Interviewer: The target is UPF0758 protein HEAR2468, MPN domain, from Herminiimonas arsenicoxydans.

Target sequence: ALNSPQAVKQYLQLLLSGRAYESFVILFLDVKNRLIVCDEMFRGTLTHTSVYPREIVKAALGHNAASVILAHNHPSGTPEPSAADQTLTQALKQALMLIDVRVLDHFVVAGKQVYSFAEQGQL

Starting minibinder sequence: MRFLENLLNFLRRFAAESERLREMLEELIQEIIFHFDDDDDDDDDGDAIDELIVIIIELAIEGDDDDEALVVQAIRRIRRRLHRNNQ

A model of the two together, with the target as the first chain:
């Protein structure tokens, strides 16, 4: 069911758009891009120190993931990522790439709007 | 490379519950040191690799039930990544 960027966006909107709090989730994918699991990694205001690369690396290894899709929501309704979101994305991308896990995209869900780092050249 | 050499010294003194795991980590770190000496003057990759090695050592030390399998998987993935970059 997650065979296209549009399907991923729709799934993430369903999962995240109604939440009153910020949530950071990761979709762990296998070598054939099939969803292994969707894990909620953190709740609350996202900062570089709120989402720990060590825990995400451990999770990727534990699921034997080949790739991941990152996502979080902005209850405020503003889909654009903050500077902290951008910094976190690059840190996770670098750490996961070294263990041969590709970050395919980072989506920000804000109501009915979905921002894609990849589509905006920010990934 | 001084940080990775310090880690090698730590691992050699580490009374590991698995001597196999310690040997694998030592071999990985020596391989990383060799590749950085060969490649260039890149400090960018060094910081990221240092952080990852610390994560793997912490996994090995903290002793969760499946930690040995996770450490082995991580080592294989890192070596695969390094091999790809150097060929």
């Amino acid at each position: 069911a997650l065979n296209s960027p549009q399907a991923v966006k729709q799934y993430l909107q369903l999962l995240l758009s109604g939440r009153a709090y910020e949530s950071f989730v990761i979709l762990f994918l296998d070598v054939k891009n099939r969803l292994i699991v969707c894990d909620e990694m953190f709740r609350g205001t996202l900062t570089h120190t709120s989402v720990y690369p060590r825990e995400i690396v451990k999770a990727a290894l534990g699921h034997n993931a080949a790739s991941v899709i990152l996502a979080h929501n902005h209850p405020s309704g503003t889909p654009e990522p903050s500077a902290a979101d951008q910094t976190l994305t690059q840190a996770l991308k670098q750490a996961l790439m070294l263990i041969d896990v590709r970050v395919l995209d980072h989506f920000v869900v804000a109501g009915k709007q979905v921002y894609s780092f990849a589509e905006q050249g920010q990934l | 490379m001084r940080f990775l050499e310090n880690l090698l010294n730590f691992l050699r003194r580490f009374a590991a519950e698995s001597e196999r795991l310690r040997e694998m980590l030592e071999e990985l770190i020596q391989e990383i040191i060799f590749h950085f000496d060969d490649d260039d003057d890149d400090d960018d990759d060094g910081d990221a690799i240092d952080e990852l090695i610390v994560i793997i050592i912490e996994l090995a030390i903290e002793g969760d039930d499946d930690d040995e399998a996770l450490v082995v998987q991580a080592i294989r993935r890192i070596r695969r990544r390094l091999h790809r970059n150097n060929q």

Designer: All structures and binding effects here are computed, and would need experiments to confirm them.

Interviewer: The first variant is D45L/L52I/V54D, in the binder's third helix. What do the original residues touch?

Designer: No contacts can be assigned, because the starting design has no reliable placement on the target. The variant ranks worse and is also unplaced, leaving no structural explanation. The start remains the working design.

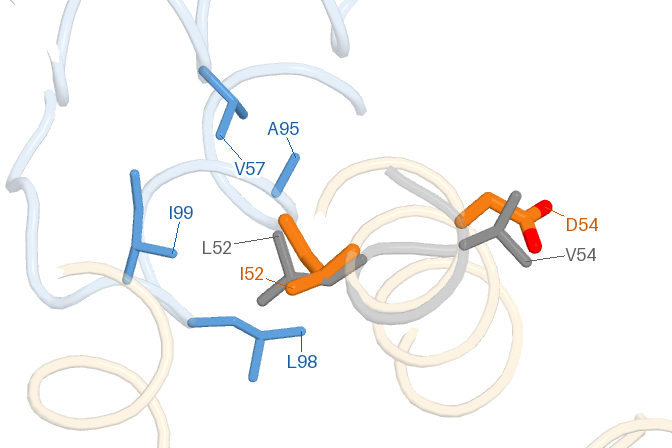
Binder substitutions L52I and V54D with target V57, A95, L98 and I99; in close-ups, old side chains are gray, new ones orange and target residues blue. Each close-up shows one of several predicted models, with close polar atoms joined by dashes; a bond that most other predictions lack is treated as absent in the text.

Interviewer: What about I78L/R81N/N85L in the fourth helix, again with no known contacts?

Designer: It ranks better and becomes the working design. Binder L78 rests against target L98. Binder N81 also packs there, and hydrogen-bonds to the L98 backbone and to target D100, while L85 finds no consistent partner. A hydrophobic contact beside a short amide plausibly anchors this helix, though the substitutions share the credit.

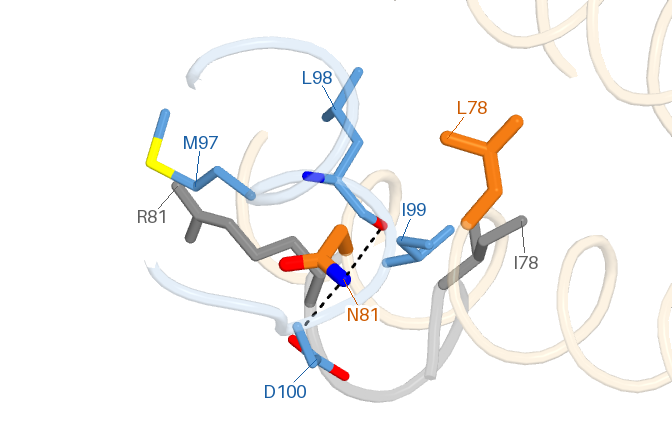
R81N and I78L with target M97, L98, I99 and D100.

Interviewer: Next is E51T/L52I/A69R. Binder E51 grazes target A91, L52 packs against target L98 and I99, and A69 has no regular contact.

Designer: This outperforms the working design by a wide margin in silico and replaces it. Binder I52 keeps both partners and adds target A95, which T51 also brushes. R69 has no stable contact here, and binder I49 loses target L98. Isoleucine may fit this nonpolar patch more closely, but its effect is not isolated.

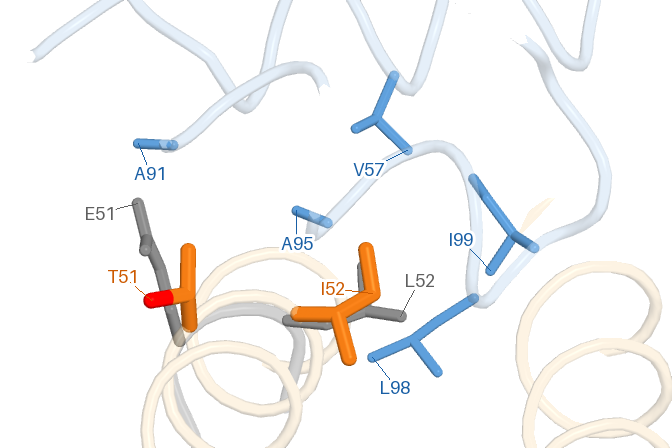
L52I and E51T with target V57, A91, A95, L98 and I99.

Interviewer: And D50M/I55L/L70I/V71I? Binder I55 lies against target P53, R54 and V57, and L70 against target L61 and G62. D50 and V71 make no lasting contact.

Designer: The variant is predicted to stabilize the complex and is carried forward. L55 trades target P53 for K58, I70 keeps the same partners, and M50 and I71 stay uninvolved. Binder A48, I49 and T51 gain packing on target A95, L98 and P53, respectively. Binder E62 and D67 lose salt bridges to target R54 and K58, and binder Q73 loosens from target L61. Closer packing along the third helix may outweigh those losses.

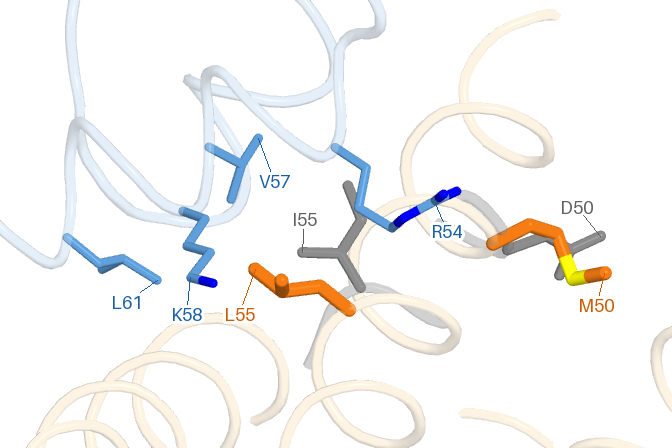
I55L and D50M with target R54, V57, K58 and L61, the old binder laid onto the new pose.

Interviewer: Now T51V/D64E/R69D/I70L. Binder T51 contacts target P53 and R54, and loop residue D64 has no partner. R69 now hydrogen-bonds to the backbone of target L61 and G62, where I70 packs.

Designer: It underperforms in silico, so the working design stays. V51 preserves the packing and E64 remains free, but D69 loses the hydrogen bonds and L70 holds only L61. Arginine can donate hydrogen bonds to backbone carbonyls, whereas aspartate normally cannot, which may explain part of the decline.

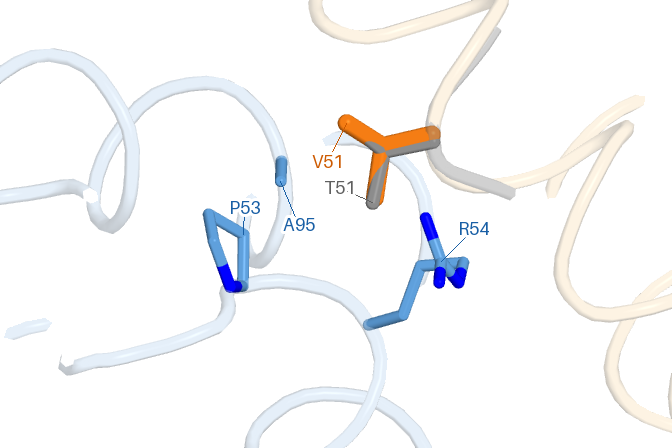
T51V with target P53, R54 and A95.

Interviewer: How does D44G/D47N/V54D fare? Binder D44, in a loop, brushes target Q94, D47 has no contact, and V54 leans on target R54.

Designer: It ranks worse and is dropped. G44 and N47 change little locally, while D54 only grazes the arginine, forming no salt bridge. Binder A48 and T51 gain packing on target L98 and A95, but binder R69 loses its bond to target L61. Position 54 may prefer nonpolar contact with the arginine's side chain over an opposite charge.

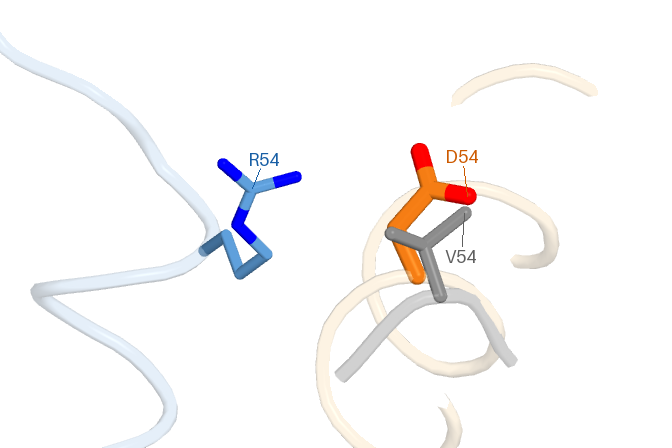
V54D with target R54.

Interviewer: Consider R20E/T51V/E62Q. Of these binder residues, only T51 engages the target, at P53 and R54.

Designer: The ranking is about the same, and the working design stands. V51 keeps both contacts, while E20 and Q62 make none. Threonine's hydroxyl looks dispensable, suggesting that the earlier variant containing T51V suffers from its other substitutions.

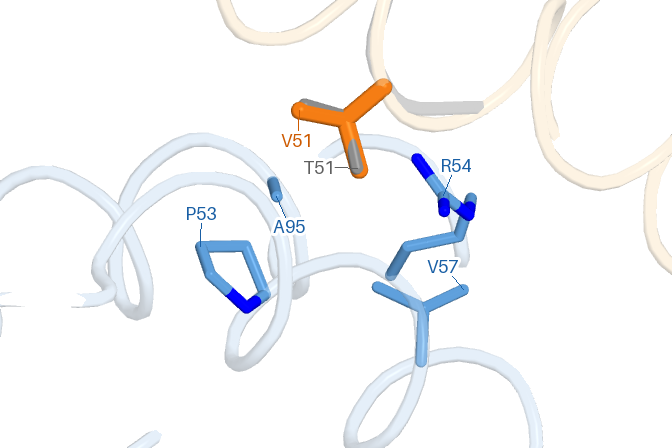
T51V with target P53, R54, V57 and A95.

Interviewer: Then D44N/D45N/I49Q/L85P. Binder I49 packs against target L98, which L85 grazes. D44 skims target Q94, and D45 has no steady partner.

Designer: This is predicted to destabilize the complex severely, leaving no dependable pose, and is discarded. Glutamine puts a polar group where a hydrophobic one meets L98, and proline can disrupt the end of the fourth helix. Either could contribute.

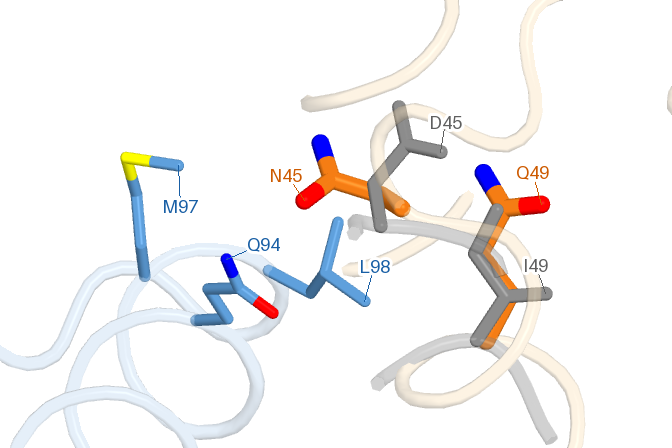
I49Q and D45N with target Q94, M97 and L98.

Interviewer: What happens with D44G/I61E? Binder D44 has that faint contact with target Q94, and I61, in the third helix, has none.

Designer: It outperforms the working design in silico and takes its place. G44 still only brushes Q94 and E61 stays off the target, although binder R77 gains packing against target D100. The substituted residues' contacts don't explain the gain. Loop flexibility or a more polar surface might help indirectly.

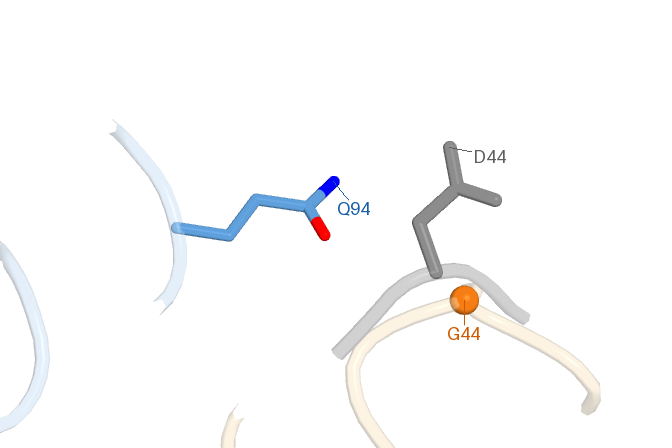
D44G with target Q94.

Interviewer: Next, L55I/E58L/A74H. Binder L55 sits on target R54, V57 and K58, E58 forms a salt bridge with target R54, and A74 lightly touches target L61.

Designer: The variant ranks far worse, has no trustworthy placement and is set aside. Leucine cannot form the salt bridge, and histidine may crowd a space that suits alanine. Isoleucine at 55 is compatible with docking in earlier designs, so it seems unlikely to be the whole cause.

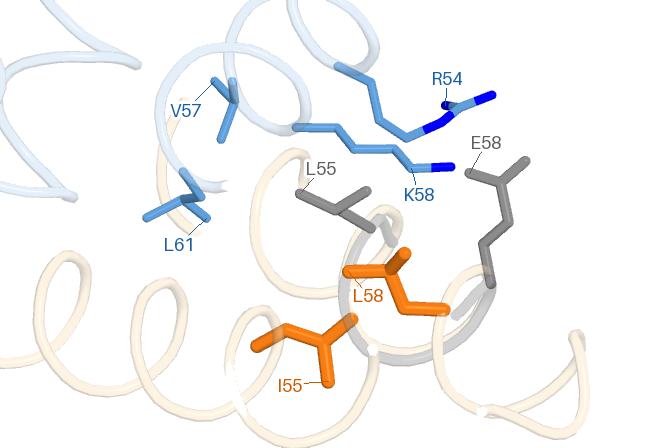
L55I and E58L with target R54, V57, K58 and L61, the variant laid onto the earlier design's pose.

Interviewer: And A48S/I70Y/R84N? Binder A48 nestles against target Q94 and A95, I70 against target L61 and G62, and R84 just reaches target D100.

Designer: A large destabilization is predicted, again without a credible pose, so nothing is kept. Tyrosine may be too bulky against the target's helix at G62, and serine adds polarity to a close contact. Their effects cannot be separated from R84N.

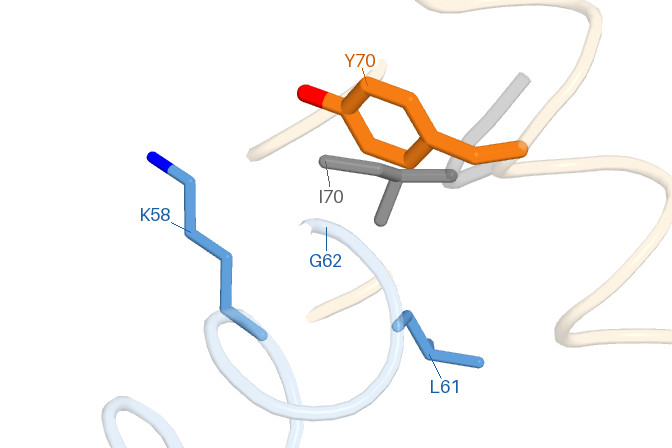
I70Y with target K58, L61 and G62, the variant laid onto the earlier design's pose.

Interviewer: Take V54T/Q73W/R80K. Binder V54 packs on target R54, Q73 grazes target L61, and R80 forms a salt bridge with target D100.

Designer: It underperforms badly in silico and is not adopted. Yet T54 retains the packing, K80 retains the salt bridge, and W73 packs against target L61 and N64. Binder R77 does lose its packing on D100, perhaps disturbed by its new neighbors, but the contacts hardly account for so large a drop.

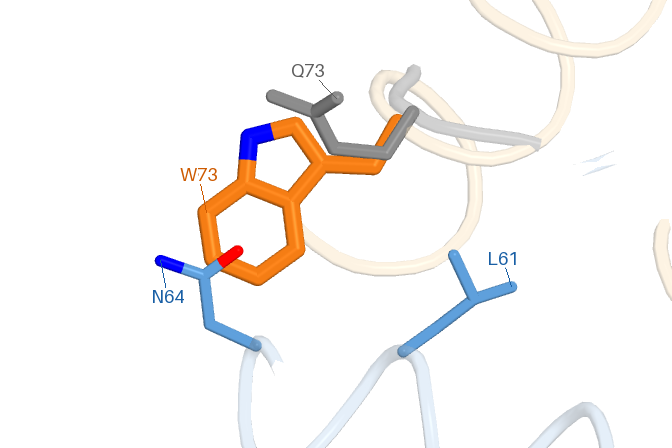
Q73W with target L61 and N64.

Interviewer: What about Q73R/R77M/R84F? Binder Q73 and R84 lightly touch target L61 and D100, respectively. R77 lies across target L61, I99 and D100 and hydrogen-bonds to the I99 backbone.

Designer: This ranks far worse, leaving the working design unchanged. R73 packs and hydrogen-bonds with target L61 and N64, but M77 keeps only packing on I99, and F84 has no partner. Binder I52 also loses target I99, and binder R69 its bond to target L61. Methionine cannot replace arginine's polar tip, and the new contacts at 73 apparently don't compensate.

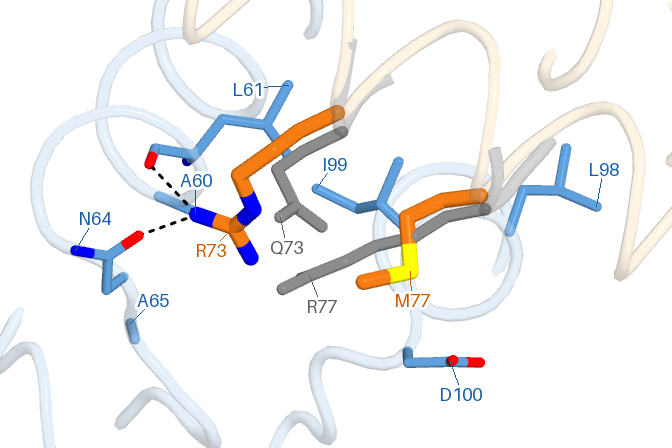
R77M and Q73R with target L61, N64, L98, I99 and D100.

Interviewer: Now A48G/E58Y/L85A. Binder A48 packs against target Q94 and A95, E58 pairs with target R54, and L85 skims target L98.

Designer: It is predicted to destabilize the complex greatly and is rejected. G48 only brushes target A95 and L98, while Y58 and A85 lose contact. The backbone of binder G44 gains a hydrogen bond to target Q94, but binder R77 stops packing on target D100. The missing salt bridge and methyl group are plausible causes, as is glycine's tendency to weaken helices.

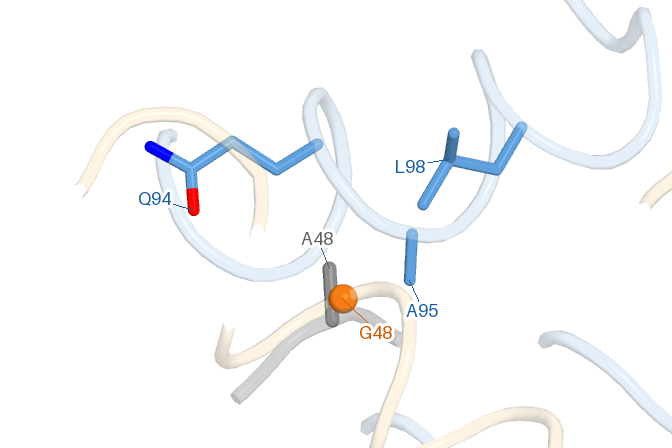
A48G with target Q94, A95 and L98.

Interviewer: How about D45Q/V54L? Binder D45 now grazes target Q94, and V54 rests on target R54.

Designer: There is no appreciable change in rank, so the working design is retained. Q45 and L54 reproduce those contacts. Position 54 seems to accept a larger nonpolar side chain.

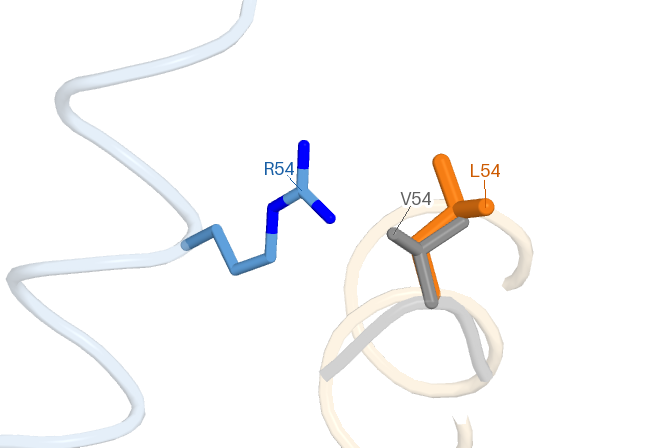
V54L with target R54.

Interviewer: And E19K/M50L/V54Q? Binder E19 and M50 have no consistent target contact, while V54 has its packing on target R54.

Designer: This variant underperforms in silico and is left behind. K19 and L50 remain uninvolved, Q54 scarcely reaches R54, and binder R77 loses packing on target D100. Every variant with a polar residue at 54 ranks worse, which suggests a nonpolar preference, though each carries other substitutions.

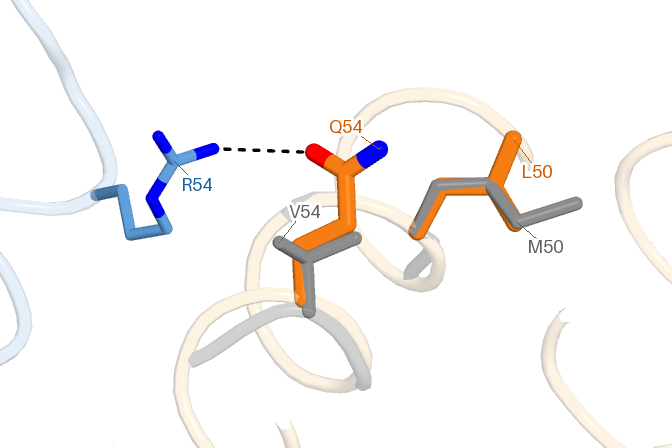
V54Q and M50L with target R54.

Interviewer: Which design is best overall?

Designer: The one combining I78L/R81N/N85L, E51T/L52I/A69R, D50M/I55L/L70I/V71I and D44G/I61E. It ranks far better than the start, with a confidently predicted interface.

Final sequence: MRFLENLLNFLRRFAAESERLREMLEELIQEIIFHFDDDDDDDGDGDAIMTIIVLIIELAEEGDDDDERIIVQAIRRLRRNLHRLNQ

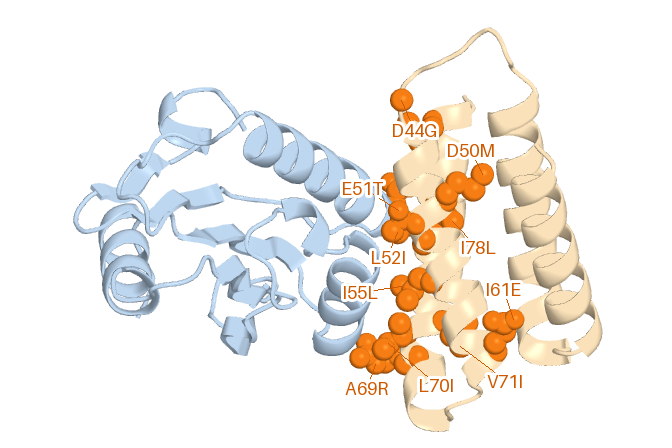
The final complex, with the target pale blue, the binder pale orange and side chains that differ from the start as orange spheres.

Interviewer: What does this target want from a binder?

Designer: The predictions favor aliphatic side chains from the binder's third and fourth helices. I49, I52 and L78 gather around target L98, with I52 also reaching V57 and I99. Binder L55 and L59 meet target K58, I70 covers target L61 and G62, and a small A48 fits against target Q94 and A95. Beside target R54, threonine or valine suits binder position 51, and valine or leucine suits 54.

Polar contacts complete the modelled interface. Binder E58 pairs with target R54, and R80 with target D100. Binder R69 bonds to the target backbone at L61 and G62, R77 at I99, and N81 at L98, with N81 also bonding to D100.

Since substitutions come in groups, the cautions are inferences. The predictions disfavor polar residues at binder positions 49 and 54, bulky ones at 70, 73 and 74, proline at 85, and giving up A48, E58, R69 or R77.